# Lecture notes: a two-helix minibinder against a plant peptidylprolyl isomerase

Target, a peptidylprolyl isomerase from the green plants (Viridiplantae), possibly one domain of it: MIGLLFGVSSAVTGAFEAEGAGLPPEEKPRLCDNSCEKELLKVPMVTTESGLQYKDIKVGQGPSPPVGFQVAANYVAMVPSGQIFDSSLEKGQVYIFRVGSGQVIKGLDEGILSMKVGGKRRLYIPGSLAFPKGLNSAPGRPRVAPSSPVVFDVSLEYVPGLDIEEE
Starting binder, a 71-residue minibinder: NSEKFEDAVFDFFFAKRWKEMEKLREKLKKQGLSFKERNKILNKEYAKYKKEFQKNKDKYVKEYLEELKKQ

Peptidylprolyl isomerases speed the cis–trans isomerization of peptide bonds that precede proline. All the structures and outcomes below were computed with a structure prediction model and its scoring of the interface; none was measured, and whether any of these designs really binds is unknown.

## The site and the two helices

The binder met the target with two helices. Helix 1 lay over target strands. Its Asp7 and Asp11 formed salt bridges with the target's Arg98, its Trp18 packed against Ala72, Val94, Glu157 and Tyr158, and its Arg25 formed a salt bridge with Glu157. Helix 2 followed the target segment from Tyr158 to Ile164. There Phe35 sat among Gln61, Val117 and Ile164, while Leu42, Asn43 and Tyr46 gathered around Tyr158. Each step below changed the incumbent, the best design so far, and was compared with it.

## Gln93, Tyr158 and the edges of the site

Step 1 combined Ala15→Val on helix 1 with Leu42→Val on helix 2. The variant was predicted to bind much more weakly, so the starting design stayed the incumbent. Ala15 had touched the target's Gln93, and Val15 reached Ile96 as well. Val42 still packed on Tyr158, but the backbone hydrogen bonds that residues 42 and 43 had made to Tyr158 were gone, as was Tyr46's hydrogen bond to Gln70. Losing that polar network probably outweighed the small gain at Ile96.

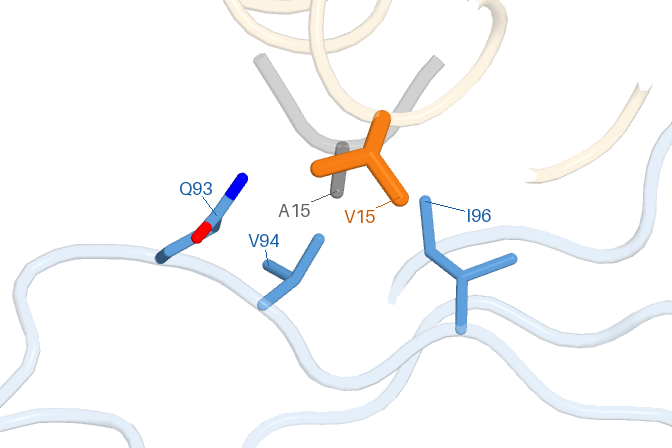
Close-up of Ala15→Val, with the old side chain in gray, the new one in orange and the target's Gln93, Val94 and Ile96 in blue. Each close-up shows one of several predicted models, with close polar atoms joined by dashes; some don't hold up in repeat predictions, and the text doesn't count them.

Step 2 made Phe35→Tyr/Tyr46→Phe, both on helix 2. Predicted binding was essentially unchanged, and the incumbent was kept. Tyr35 held the same neighbors as Phe35: the target's Gln61, Val117 and Ile164. Phe46 gave up the hydrogen bond to Gln70 but still packed on Tyr158 and Pro160. Both positions stayed aromatic, which may be why so little changed, although two small opposing effects could also have canceled.

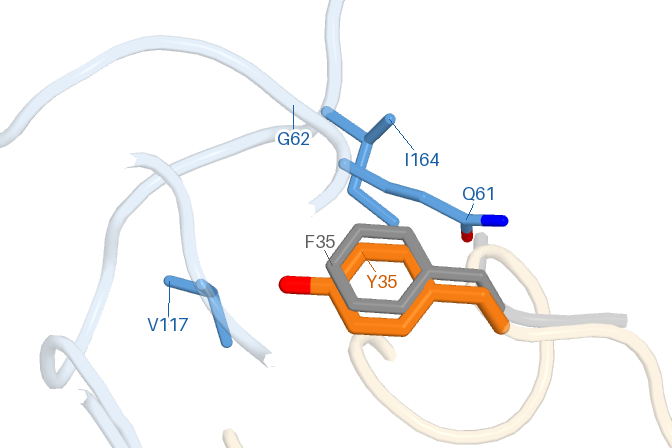
Close-up of Phe35→Tyr, with the target's Gln61, Gly62, Val117 and Ile164.

Step 3 brought together Asp7→Arg on helix 1 and Lys36→Met/Tyr46→Thr on helix 2. Predicted affinity decreased sharply, and the model no longer placed the binder on the site with any certainty. The incumbent remained. Asp7 had paired with the target's Arg98, so an arginine there would set like charges against each other, a likely contributor. Lys36 had made only slight contact with Ile164. Tyr46 had offered an aromatic ring to Tyr158 and Pro160, and threonine is much smaller. The three effects cannot be separated.

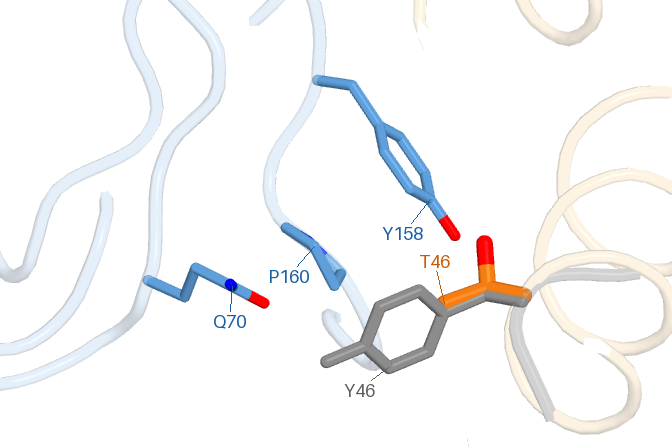
Close-up of Tyr46→Thr, with the variant laid onto the earlier design's pose and the target's Gln70, Tyr158 and Pro160 shown.

## The Ile96 pocket and the Arg98 end

Step 4 paired Ala15→Leu on helix 1 with Tyr46→Ala on helix 2. This variant was predicted to bind more tightly and became the incumbent. Leu15 packed on the target's Ile96 as well as Gln93. Ala46 lost the hydrogen bond to Gln70 and the packing on Pro160, keeping only Tyr158, while Phe14 picked up contact with Pro160. The larger nonpolar side chain at 15 is a plausible source of the gain, but valine had also reached Ile96 in step 1, and neither change was tested alone.

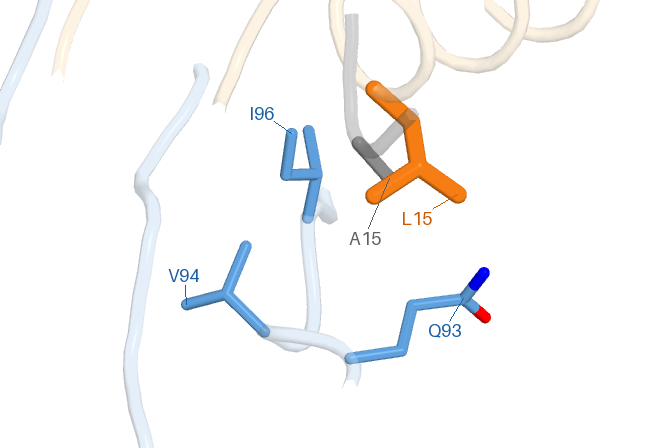
Close-up of Ala15→Leu, with the target's Gln93, Val94 and Ile96.

Step 5 made Leu15→Thr on helix 1 and Phe35→Gln on helix 2. Predicted binding was much weaker, with no dependable placement of the binder, and the incumbent stood. Leu15 had covered Gln93 and Ile96, and Phe35 had packed on Gln61, Val117 and Ile164. Both replacements were polar, which probably suited the nonpolar target residues at these two places poorly.

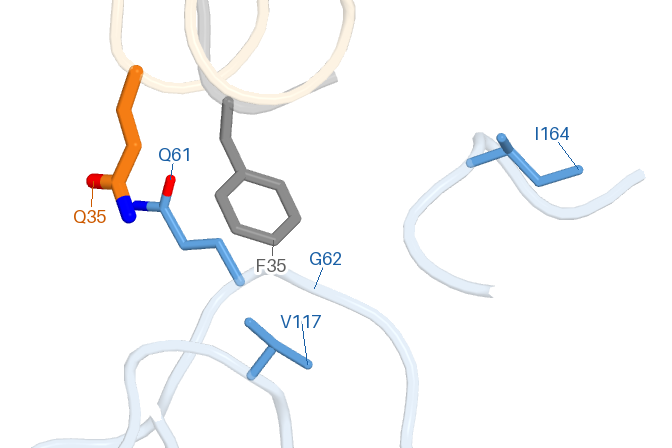
Close-up of Phe35→Gln, with the target's Gln61, Gly62, Val117 and Ile164.

Step 6 changed Asp7→Asn/Arg25→Met on helix 1 and Ala46→His on helix 2. The result was predicted to bind far more weakly, and the incumbent was retained. Asn7 hardly met the target's Arg98, where Asp7 had formed a salt bridge. Met25 packed on Tyr158 but gave up Arg25's salt bridge and hydrogen bond to Glu157. His46 exchanged Tyr158 for Pro160. Losing two charge pairs at once is the likeliest reason, though histidine's share is unknown.

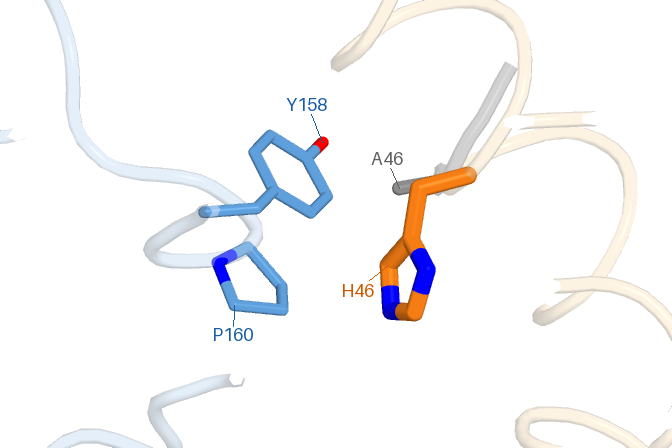
Close-up of Ala46→His, with the target's Tyr158 and Pro160.

## Helix 2 along the Tyr158–Ile164 segment

Step 7 made Lys36→Asp/Ala46→Lys, both on helix 2. Predicted affinity fell steeply, the pose became unreliable, and the incumbent did not change. Lys36 had packed on the target's Ile164 and Ala46 on Tyr158. Aspartate is shorter than lysine and carries the opposite charge, while Lys46 put a charge beside an aromatic ring and a proline. Either could have done the harm.

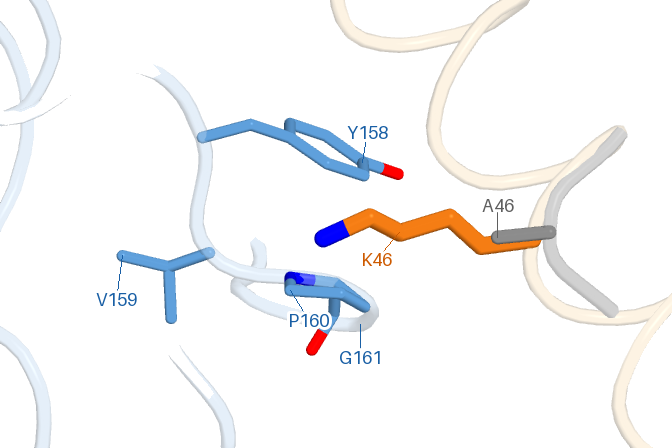
Close-up of Ala46→Lys, with the variant laid onto the earlier design's pose and the target's Tyr158, Val159, Pro160 and Gly161 shown.

Step 8 tried Lys36→Phe/Leu42→Met, again on helix 2. Binding was predicted to be much weaker, without a trustworthy pose, so the incumbent held. Lys36 had rested on Ile164; Leu42 had packed on Tyr158 and hydrogen-bonded to it through its backbone. Both new side chains are nonpolar, so lost hydrophobicity is not an obvious cause, and the contacts do not settle the matter.

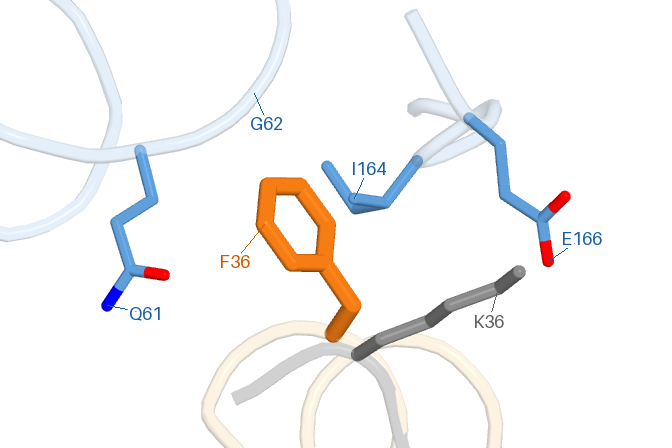
Close-up of Lys36→Phe, with the variant laid onto the earlier design's pose and the target's Gln61, Gly62, Ile164 and Glu166 shown.

Step 9 introduced Leu42→Phe/Asn43→Thr at neighboring positions on helix 2. The variant was predicted to bind much more weakly, and the incumbent carried on. Asn43 had been the most richly bonded residue of helix 2: its backbone and side chain both bonded to Tyr158, and its side chain also reached the backbone of Gly161 and Leu162. Threonine lacks the amide group and probably could not replace all of this, but the bulkier Phe42 may have contributed.

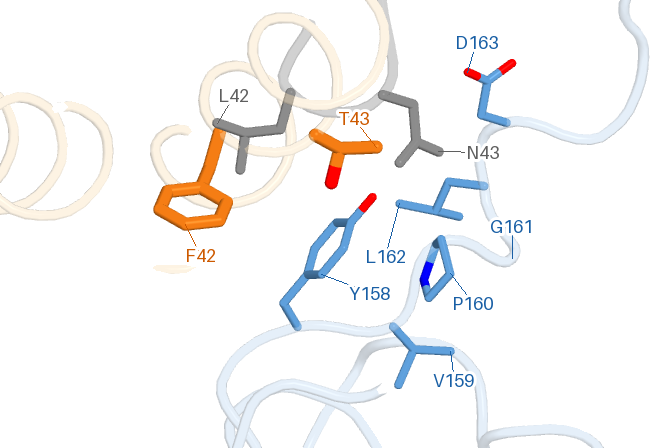
Close-up of Asn43→Thr and Leu42→Phe, with the target's Tyr158, Val159, Pro160, Gly161, Leu162 and Asp163.

Step 10 set Leu15→Asn on helix 1 beside Leu42→Phe on helix 2. Once more predicted binding was far weaker, and the incumbent was unchanged. Asn15 put a polar group where leucine had packed on the target's Gln93 and Ile96, a probable cost. Phe42 was present in step 9 too, so it remains an equal suspect.

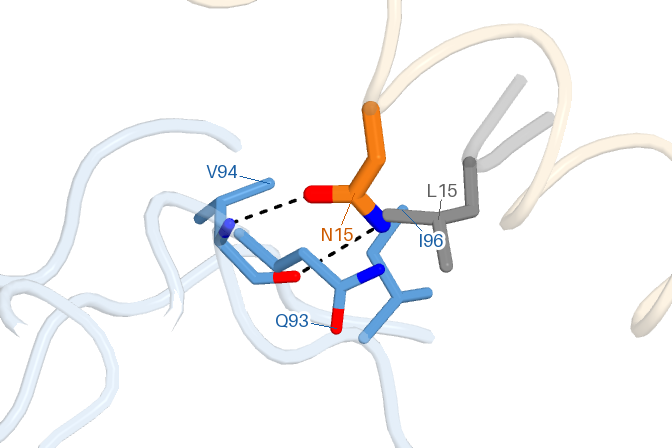
Close-up of Leu15→Asn, with the target's Gln93, Val94 and Ile96.

Step 11 joined Phe10→Leu on helix 1 to Phe35→Leu/Ala46→Lys on helix 2. Predicted affinity decreased greatly, the binder had no settled position, and the incumbent stayed. Phe10 had packed on the target's Gln70, and Phe35 on Gln61, Val117 and Ile164. Leucine is nonpolar but lacks an aromatic ring, which may matter at 35, where tyrosine had been tolerated. Lys46, also present in step 7, clouds the reading.

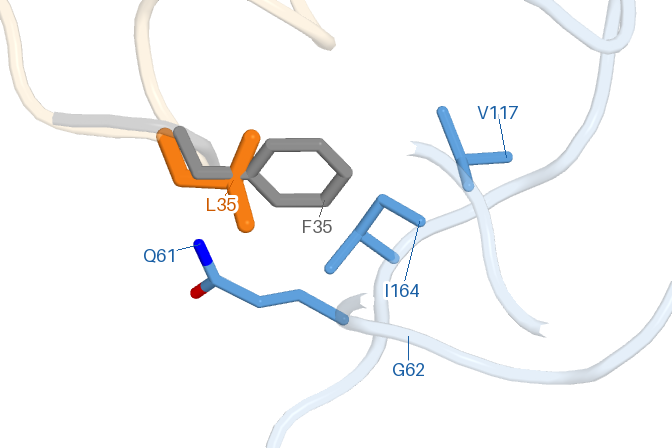
Close-up of Phe35→Leu, with the variant laid onto the earlier design's pose and the target's Gln61, Gly62, Val117 and Ile164 shown.

## Ile164, Gln70 and the polar contacts

Step 12 made Asn39→Met/Ala46→His on helix 2. Predicted binding was stronger, and this design became the incumbent. Asn39's side chain had hydrogen-bonded to the backbone of the target's Leu162 and packed on Ile164. Met39 dropped that bond but packed on Tyr158, Leu162 and Ile164. His46 hydrogen-bonded to Gln70 and packed on Pro160. More nonpolar contact at 39 and a regained polar contact at 46 both fit the gain, and their shares are unresolved.

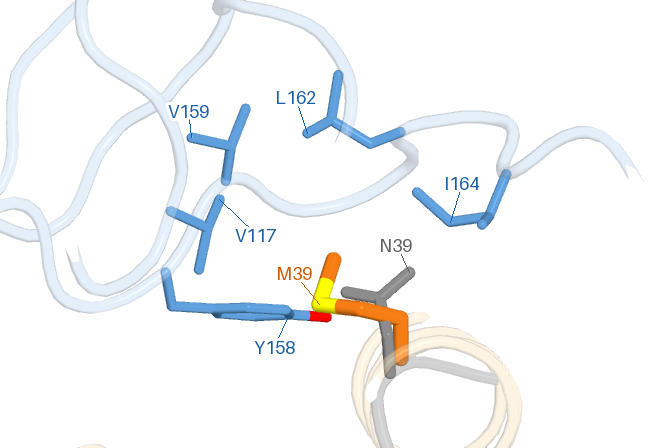
Close-up of Asn39→Met, with the target's Val117, Tyr158, Val159, Leu162 and Ile164.

Step 13 changed Asp11→Tyr/Trp18→Val on helix 1 and His46→Ser on helix 2. It was predicted to bind much more weakly, with its pose left uncertain, and the incumbent was kept. Asp11 had bonded to Gln70 and formed a salt bridge with Arg98, and Trp18 had spanned Ala72, Val94, Glu157 and Tyr158. Tyrosine carries no negative charge for Arg98, and valine is far smaller than tryptophan, so losses at both places are likely.

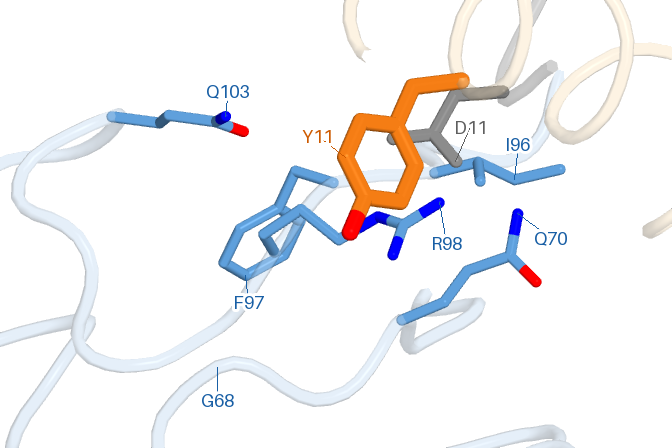
Close-up of Asp11→Tyr, with the variant laid onto the earlier design's pose and the target's Gly68, Gln70, Ile96, Phe97, Arg98 and Gln103 shown.

Step 14 combined Arg25→Met on helix 1 with Met39→Gln/Asn43→Asp on helix 2. Predicted binding was plainly weaker, though short of a collapse, and the incumbent remained. Met25 packed on Tyr158 but lost the salt bridge with Glu157. Gln39 hydrogen-bonded to the backbone of Val159 and kept only Ile164 of methionine's packing. Asp43 kept its bonds to Tyr158 and the backbone of Gly161 but lost the one to Leu162. The missing charge pair at 25 is a reasonable suspect, not a proven one.

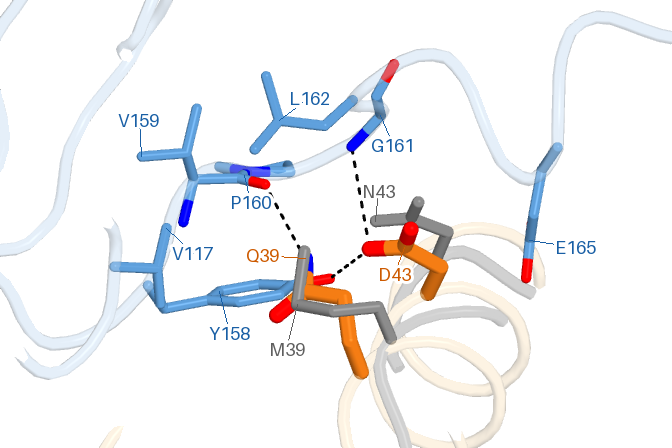
Close-up of Asn43→Asp and Met39→Gln, with the target's Val117, Tyr158, Val159, Pro160, Gly161, Leu162 and Glu165.

## The outer side of helix 1 and its Tyr158 contacts

Step 15 made Glu26→Asp/Lys30→Ala on helix 1 and Asn43→Asp on helix 2. The variant was predicted to bind more tightly and became the incumbent. Residues 26 and 30 had no steady contact with the target before or after. Asp43 again lost the bond to Leu162 but packed on Pro160, and Met39 added Val117. Binder Lys29 now lay near the target's Lys58, an unfavorable pairing of like charges. These contacts do not clearly explain the improvement.

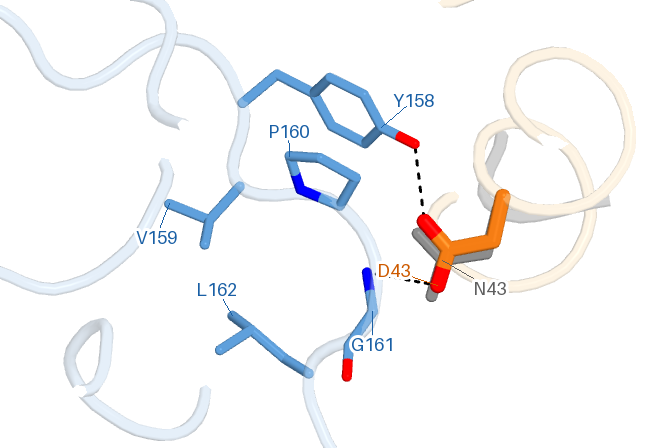
Close-up of Asn43→Asp, with the target's Tyr158, Val159, Pro160, Gly161 and Leu162.

Step 16 made Lys19→Met/Met21→Ala/Arg25→Lys, all on helix 1. Predicted affinity dropped heavily, no firm pose emerged, and the incumbent stayed in place. Lys19 had only grazed Gly92. Met21 had packed on Tyr158, and alanine offers much less surface for that. Lys25 kept the positive charge that had paired with Glu157, so the smaller residue at 21 may have mattered more, but the set does not isolate it.

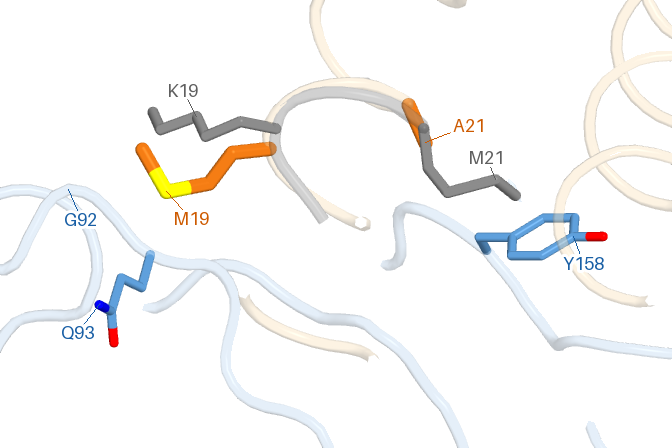
Close-up of Lys19→Met and Met21→Ala, with the target's Gly92, Gln93 and Tyr158.

## The final complex

The best design overall was the one from step 15, predicted to bind far more tightly than the starting binder: NSEKFEDAVFDFFFLKRWKEMEKLRDKLKAQGLSFKERMKILDKEHAKYKKEFQKNKDKYVKEYLEELKKQ

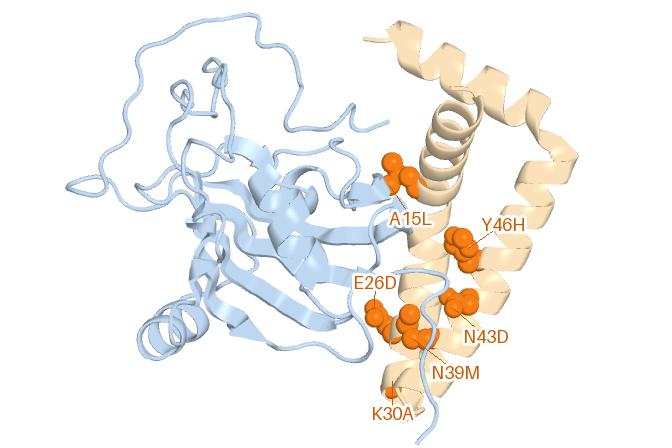
The whole final complex, with the target in pale blue, the binder in pale orange and the side chains that differ from the start as orange spheres.

## What this target wants from a binder

The predictions favor acidic residues at binder positions 7 and 11, facing the target's Arg98, and arginine at 25, facing Glu157. Every set that altered one of these was predicted to bind more weakly, though always with other changes alongside. They also favor broad nonpolar side chains over the target's strands: leucine at 15, tryptophan at 18 and methionine at 21.

On helix 2, an aromatic residue at 35 suits Gln61, Val117 and Ile164, with phenylalanine and tyrosine appearing interchangeable. Leucine at 42 is the safest choice, since valine, methionine and phenylalanine all appeared only in weaker sets. Methionine at 39 came in with a gain, and lysine at 36 also appears worth keeping; in the final model it pairs with Glu166. Position 43 needs a side chain that can hydrogen-bond to Tyr158 and the backbone of Gly161, as asparagine and aspartate both did. Position 46 is more forgiving: tyrosine, phenylalanine, alanine and histidine all appeared in competitive designs, whereas lysine appeared only in failing sets.

What the predictions advise against is reversing or removing charge opposite Arg98 and Glu157, placing polar residues at 15 or 35, and shrinking the large side chains that cover Tyr158. Because the changes came in groups, these are well-supported suspicions, and single changes would be the way to test them.